Q: The target is a ribosomal protein L7Ae family protein from Candidatus Dojkabacteria, possibly a single domain of it: MSETKTKENNKHVPMRTCIVMHKKLPKSELLRIVKTEDGKVSVDLKGKLKGRGANIIPEVAVFEQAIKKGMFERALKLGHKFSPAEVESLKEEFLDALEERKFRPKNKPVSIRVDKEDLEKIQS

The starting nanobody, numbered sequentially along its chain, is: QVQLQESGGGLVQAGGSLRLSCAASGNISNIYFMGWYRQAPGKEREFVAGIFFTFLDYADSVKGRFTISRDNAKNTVYLQMNSLKPEDTAVYYCAAKDLVTGQDYWGQGTQVTVSS

Co-folded model of the target and the binder:
């Protein structure tokens, strides 16, 4: 199927999935956590760190859930559990990133697309 | 436990408007989603609109006609339904989801009937 590419240049928004909520959101609305080449796990606020990444919705409750359920260890393929010191260090980085992020301008409401499979799984 | 109380359903002519309300009470500190689903007779329950944290989402069939909003002081979510069509006729359910427990909560439902 042939498409005119000029009409698409203005509206493409990079999307990533939050590892905790399993929701696909614009990359700009997520916070990236990276296992760098030296094995260190850090918050990648500016998108410049190289390595395996995991994205989360930038909320304290989401971060705490990821820690509690070992989601970073799984998503980053660490091969070991975080030590308490690593958790505290990452948490400090995360909280600093939240503070810095709240000063970034946001000009538009954010819409998300809800997958059919997610909708069908919401039952009581 | 979380309790959801819906109101605002009723009978309206096509082209009309209704506003649904859903008030949440109980242990709501970890609720990350509140929204609306609907079920027409003989059909499966389908998503209508919802608020995930600060993000809004709408089913394609209602975009531009329905608006979801939240009053945080009242822990209440509203669904403003404009330009209603007979195919919007359904029982509308409020739903909420707890981040920590994963528990889903449902209201009892409110009937919306759109006559042609």
């Amino acid at each position: 199927m042939s498409e005119t590419k000029t009409k698409e240049n203005n509206k493409h928004v990079p999307m990533r999935t939050c590892i905790v909520m399993h929701k696909k959101l614009p990359k700009s609305e997520l916070l990236r956590i990276v296992k760098t080449e030296d094995g260190k796990v850090s918050v990648d606020l500016k998108g410049k760190l190289k390595g395996r990444g995991a994205n989360i919705i930038p909320e304290v409750a989401v971060f705490e859930q990821a820690i509690k359920k070992g989601m970073f260890e799984r998503a980053l393929k660490l091969g070991h559990k975080f030590s308490p010191a690593e958790v505290e260090s990452l948490k400090e980085e995360f909280l600093d990133a939240l503070e810095e992020r709240k000063f970034r301008p946001k000009n538009k409401p954010v819409s998300i697309r809800v997958d059919k499979e997610d909708l069908e799984k919401i039952q009581s | 436990q979380v309790q959801l109380q819906e109101s605002g359903g009723g009978l309206v002519q096509a082209g009309g408007s209704l506003r649904l309300s859903c008030a949440a009470s109980g242990n709501i500190s970890n609720i990350y989603f509140m929204g609306w689903y609907r079920q027409a007779p003989g059909k499966e329950r389908e998503f209508v609109a919802g608020i995930f944290f600060t993000f809004l989402d709408y089913a394609d069939s209602v975009k531009g006609r329905f608006t979801i909003s939240r009053d945080n002081a009242k822990n209440t979510v509203y669904l403003q339904m404009n330009s209603l069509k007979p195919e919007d006729t359904a029982v509308y359910y409020c739903a909420a989801k707890d981040l920590v427990t994963g528990q889903d909560y449902w209201g009892q439902g409110t009937q919306v009937t759109v006559s042609s």

A: Every structure and outcome here is a computed prediction, with no binding measurements behind it.

Q: How does the nanobody fare with Tyr32Phe + Leu56Ile?

A: It comes out far behind in the prediction, with no reliable placement on the target. In the starting template, CDR1's Tyr32 touches target Met21, and CDR2's Leu56 hydrogen-bonds backbone to backbone with target Ile112. Beta-branching might disturb that pairing, but the lost hydroxyl could also matter.

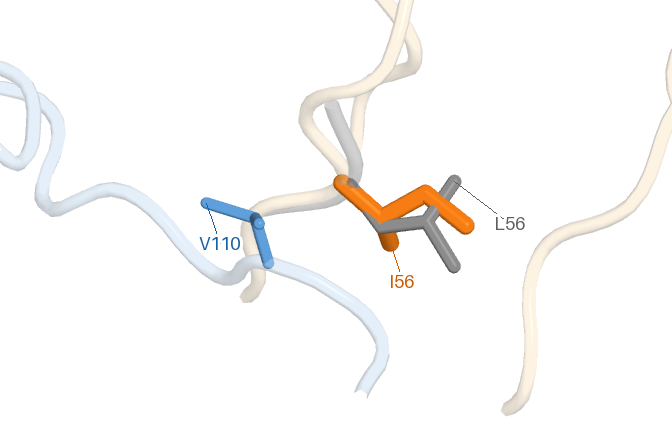
Leu56Ile is overlaid on the template near target Val110, with the old side chain gray, the new one orange and the target blue. The close-ups each come from a single predicted structure, whose polar contacts are dashed; the text goes by what most predictions agree on, which may be fewer bonds.

Q: What about Phe55Tyr + Asp57Asn, both in CDR2?

A: This mutant is expected to reduce affinity sharply. Phe55 lies against the target's Leu25, Glu29, Val110 and Ile112, while Asp57 contacts its Ile112, Arg113 and Val114. Adding a hydroxyl and removing a charge leaves the docking uncertain, and the effects cannot be separated.

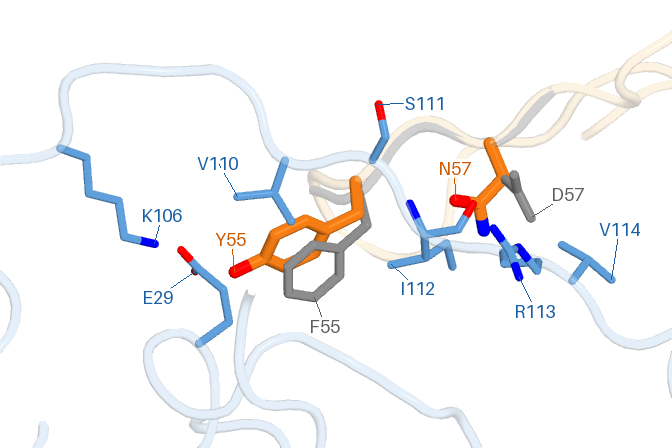
Phe55Tyr + Asp57Asn is overlaid on the template near target Glu29 and Val110 to Val114.

Q: And Leu56Glu + Leu99Lys?

A: The pair is predicted to be very harmful, leaving no dependable pose. Leu99, in CDR3, rests on the target's Met21, Ala61 and Val62. Lysine may be a poor fit for that nonpolar patch, though position 56 gains a charge too.

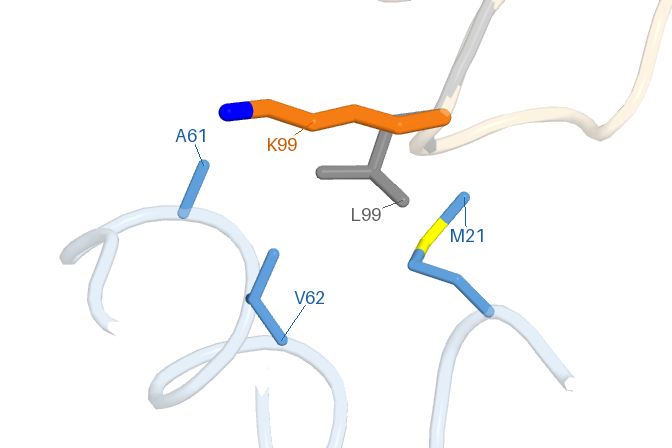
Leu99Lys is overlaid on the template beside target Met21, Ala61 and Val62.

Q: What does Phe52Asp + Tyr105Met do?

A: It underperforms badly in silico and finds no settled position. CDR2's Phe52 leans on target Lys23, whereas CDR3's Tyr105 has no lasting contact. Aspartate could in principle pair with lysine, but losing the ring's broad surface may cost more.

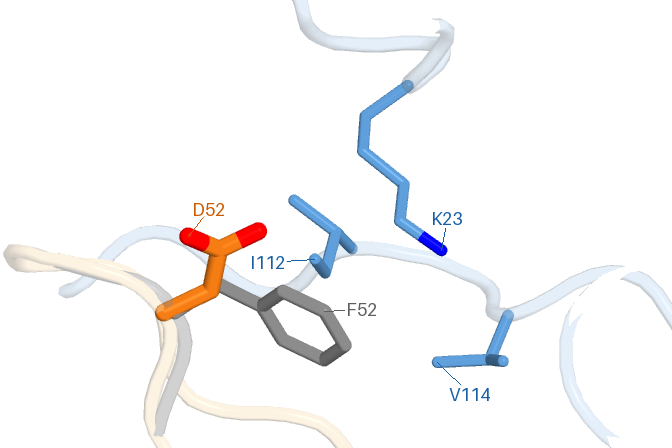
Phe52Asp is overlaid on the template near target Lys23, Ile112 and Val114.

Q: How about Leu99Gln + Val100Leu in CDR3?

A: The mutant falls far behind in the prediction, its binding mode unresolved. Val100 only grazes target Gln65, so suspicion falls on putting a polar amide against Leu99's nonpolar patch, although neither swap appears alone.

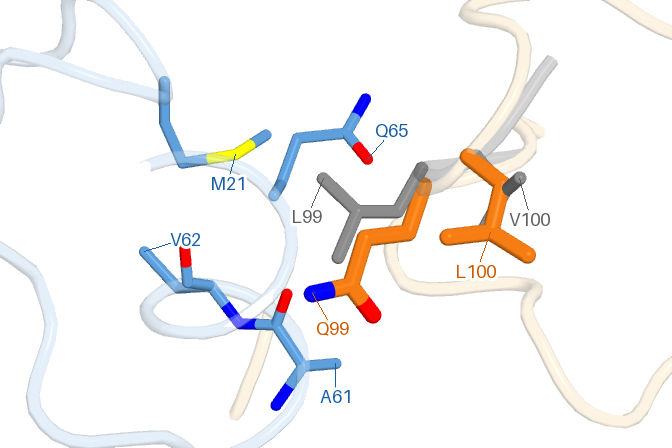
Leu99Gln + Val100Leu is overlaid on the template by target Met21, Val62 and Gln65.

Q: What happens with Phe55Val + Val100Tyr?

A: A large drop in affinity is expected, and no clear complex emerges. Valine is probably too short to span target Leu25 and Ile112 as Phe55 does, and tyrosine may crowd CDR3.

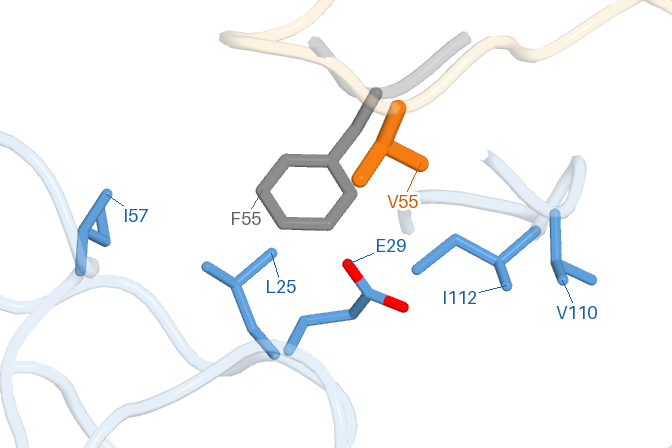
Phe55Val is shown with target Leu25, Glu29, Val110 and Ile112.

Q: And Phe55Ile + Leu99Met?

A: It underperforms in silico, plainly though less severely. Both side chains stay hydrophobic, yet the docking is unreliable, suggesting that shape matters at one or both sites.

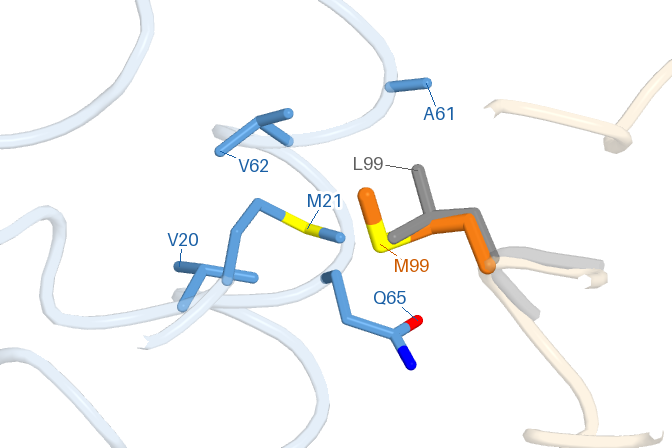
Leu99Met is overlaid on the template near target Met21, Ala61 and Val62.

Q: What comes of Phe53Tyr + Leu56Gly in CDR2?

A: These swaps are predicted to be strongly harmful, with no trustworthy pose. Phe53 nestles among the target's Met21, Ile57, Glu59 and Val62, where a hydroxyl may not fit. Glycine could also loosen the backbone that pairs with target Ile112.

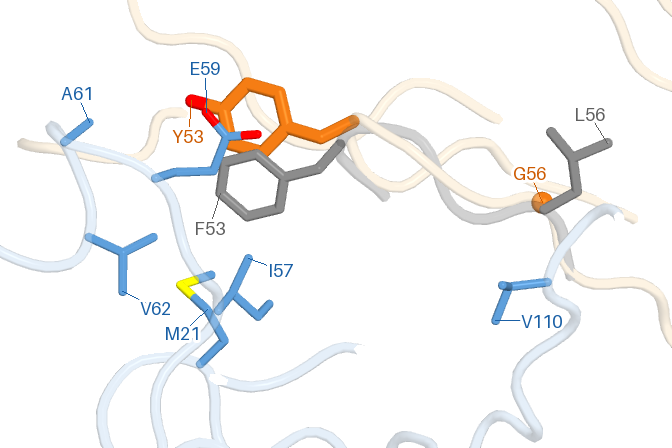
Phe53Tyr + Leu56Gly is overlaid on the template near target Met21, Ile57, Val62 and Val110.

Q: How does Phe33Glu + Phe55Tyr compare?

A: It comes out far ahead in the prediction and replaces the starting design as the template. CDR1's Phe33 has no steady partner, but Glu33 forms a salt bridge with target Lys23. Tyr55 keeps the contacts with target Leu25, Glu29 and Val110, gives up Ile112, and hydrogen-bonds to Glu29's backbone.

The nanobody also shifts. Tyr32 moves from target Met21 to Ala61, Val100's backbone bonds to target Gln65, Phe53 leaves target Ile57, and Leu99 leaves target Val62. The new polar links plausibly anchor this pose, but Phe55Tyr also appears in a losing pair, so its value may depend on its company.

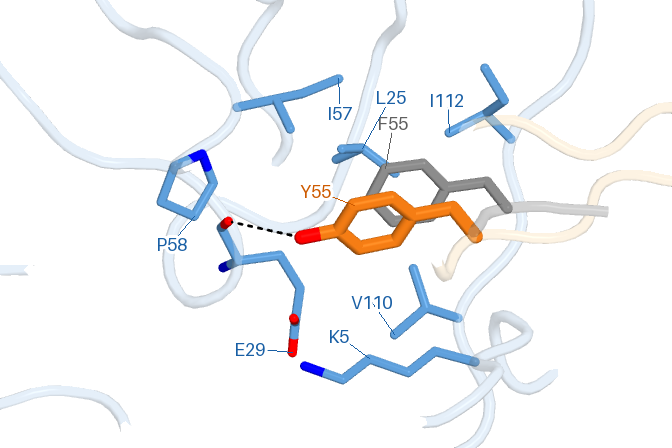
Phe55Tyr is shown with target Leu25, Glu29, Val110 and Ile112.

Q: On that template, what does Thr54Ser + Val100Met do?

A: It is predicted to be harmless but no better, so the template stays. In CDR2, Ser54 touches target Val114 where threonine has no regular contact. Met100 keeps the backbone bond to target Gln65 and also rests against it. These extra contacts apparently add little.

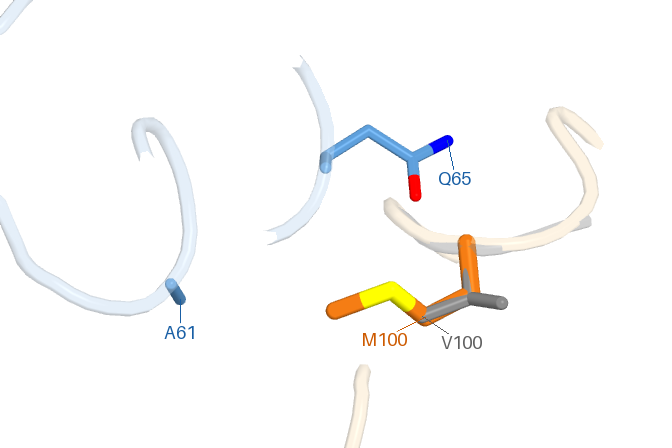
Val100Met is shown near target Ala61 and Gln65, with the template overlaid on the mutant's pose.

Q: What about Tyr55Val + Asp57His?

A: The mutant underperforms heavily in silico, and its placement is uncertain. Valine cannot supply Tyr55's ring or its hydrogen bond to target Glu29. Histidine may also disrupt Asp57's bonds, now made to the backbone of target Ile112 and Arg113.

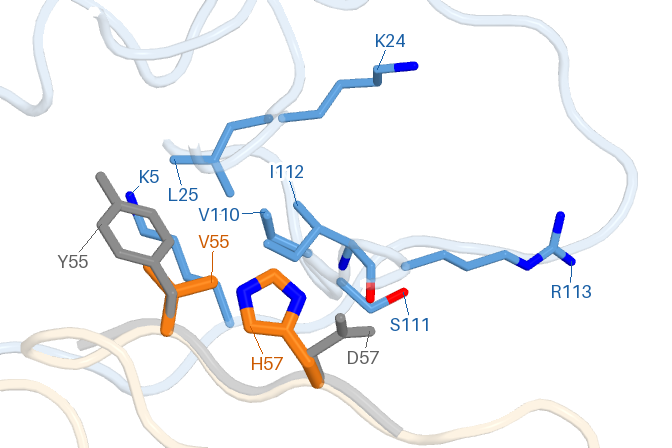
Tyr55Val + Asp57His is overlaid on the template near target Leu25, Ile112 and Arg113.

Q: And Asp57Glu + Asp104Thr?

A: This pair is expected to enhance affinity and becomes the template. Glu57 trades aspartate's backbone-directed bonds for a salt bridge with target Lys23, while touching target Ile112 and Val114. The extra methylene probably provides the reach. CDR3's position 104 has no steady contact just before or after the swap, though an indirect contribution remains possible.

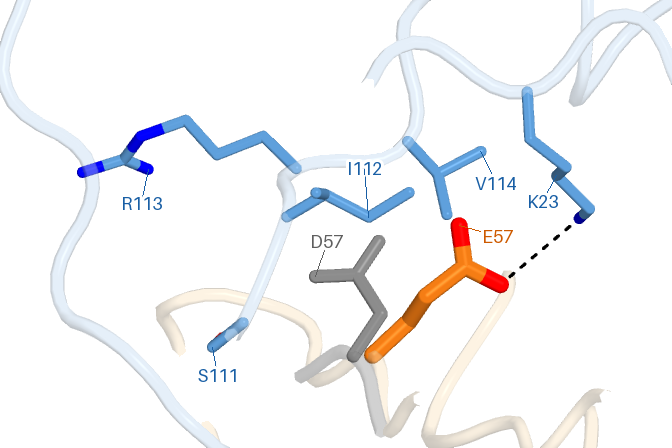
Asp57Glu is shown with target Lys23, Ile112, Arg113 and Val114.

Q: How does Leu99Pro + Val100Ala fare?

A: It lands far behind in the prediction. In the template, Leu99 touches target Ala61 and Gln65, and both swapped residues bond to Gln65 through their backbones. Pro99, which has no backbone NH, touches only target Met21, and Ala100 loses contact.

The pose shifts, with framework Tyr37 moving from target Ile122 to Val114, Phe47 leaving target Val114, and Phe52 leaving target Leu25. Releasing CDR3's hold may unsettle the wider interface.

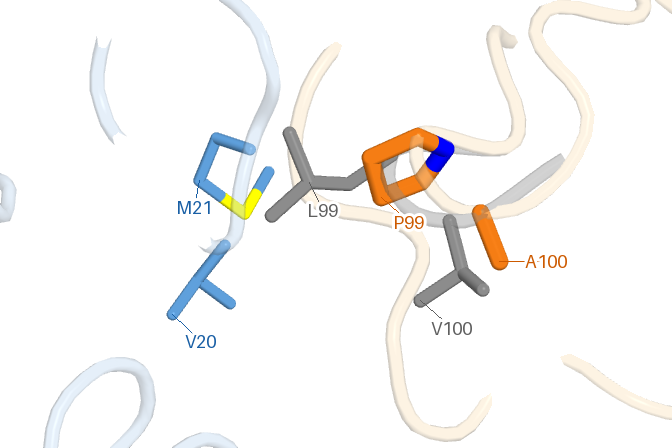
Leu99Pro + Val100Ala is shown near target Val20 and Met21, with the template overlaid on the mutant's pose.

Q: What is the effect of Phe53Tyr + Tyr55Arg?

A: Affinity is expected to fall steeply, with no convincing pose. Arginine might seem suited to target Glu29, but Tyr55 already hydrogen-bonds there while covering target Leu25 and Val110. The hydroxyl added at 53, near target Met21 and Val62, may share the blame.

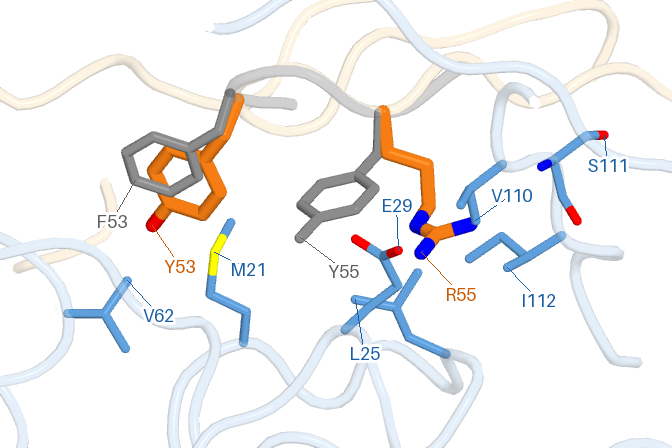
Phe53Tyr + Tyr55Arg is overlaid on the template near target Met21, Leu25, Glu29 and Val62.

Q: And Tyr32Gln + Phe53Tyr?

A: The combination is predicted to be very harmful, and the docking is again doubtful. Glutamine removes the ring touching target Ala61. Every mutant carrying Tyr53 fares poorly, which casts suspicion on it, but each has a second swap.

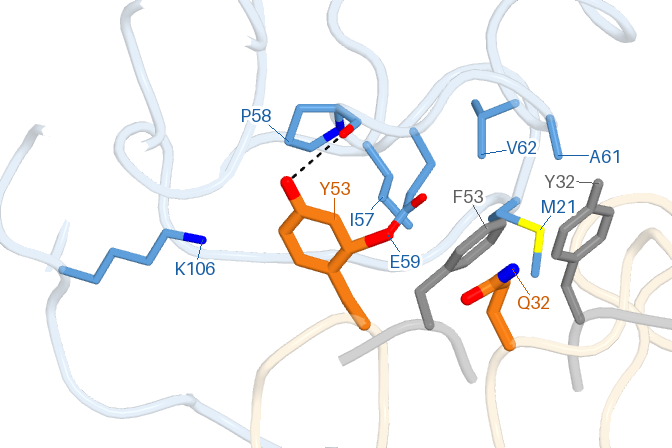
Tyr32Gln + Phe53Tyr is shown with target Met21, Glu59, Ala61 and Val62.

Q: What does Glu33Gln + Phe52Leu give?

A: It underperforms by a wide margin in silico, with no well-defined complex. Glutamine lacks the charge for the salt bridge to target Lys23. Leucine is smaller than Phe52, which now spans the target's Met21, Lys23, Leu25, Ile57 and Ile112. Either loss could be responsible.

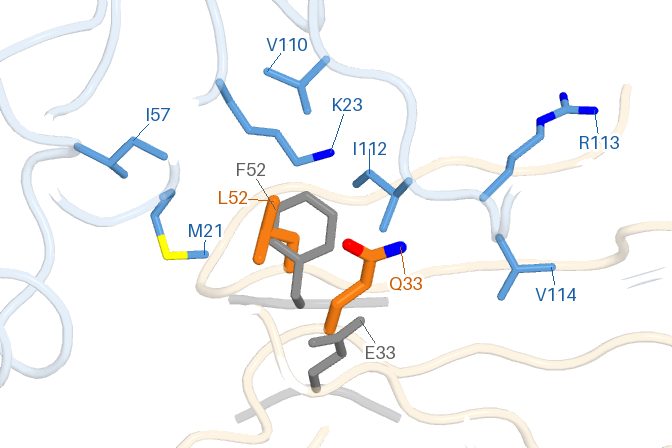
Glu33Gln + Phe52Leu is shown with target Met21, Lys23, Ile57 and Ile112.

Q: Which design is best overall?

A: The one carrying Phe33Glu + Phe55Tyr + Asp57Glu + Asp104Thr comes out far ahead of the start in the prediction, with a confidently modelled interface: QVQLQESGGGLVQAGGSLRLSCAASGNISNIYEMGWYRQAPGKEREFVAGIFFTYLEYADSVKGRFTISRDNAKNTVYLQMNSLKPEDTAVYYCAAKDLVTGQTYWGQGTQVTVSS

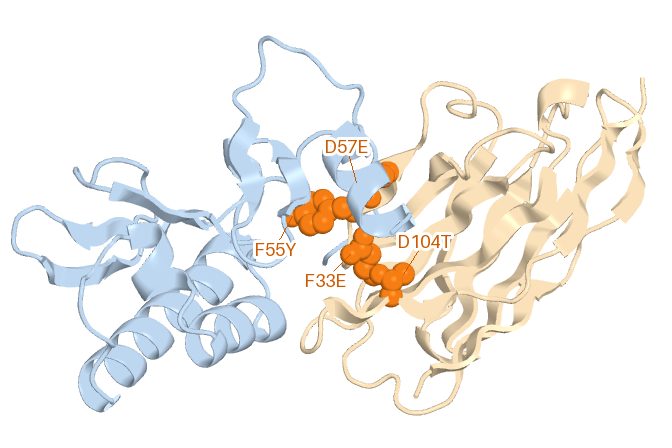
The final complex shows the target in pale blue, the nanobody in pale orange and the changed side chains as orange spheres.

Q: What does this target want from a binder?

A: The predictions favor glutamates at binder positions 33 and 57, both reaching target Lys23, beside an aromatic CDR2. Phe52 and Phe53 cover the surface around target Met21, and Tyr55 combines nonpolar contact with hydrogen bonds to target Glu29. Tyr32 and Leu99 meet target Ala61, while the backbone at 99 and 100 holds target Gln65.

The framework also contributes in the model, though no swap probes it. Tyr37 and Phe47 rest on the helix around target Leu119, Asp60 pairs with target Arg113, and Arg45's backbone bonds to target Gln123.

Ser54 with Met100 appears tolerated. The predictions disfavor losing the rings at 32, 52 or 55, tyrosine at 53, replacing Leu56 or Leu99, and neutral residues at 33 or 57. All swaps come in pairs, so each single-position preference remains an inference.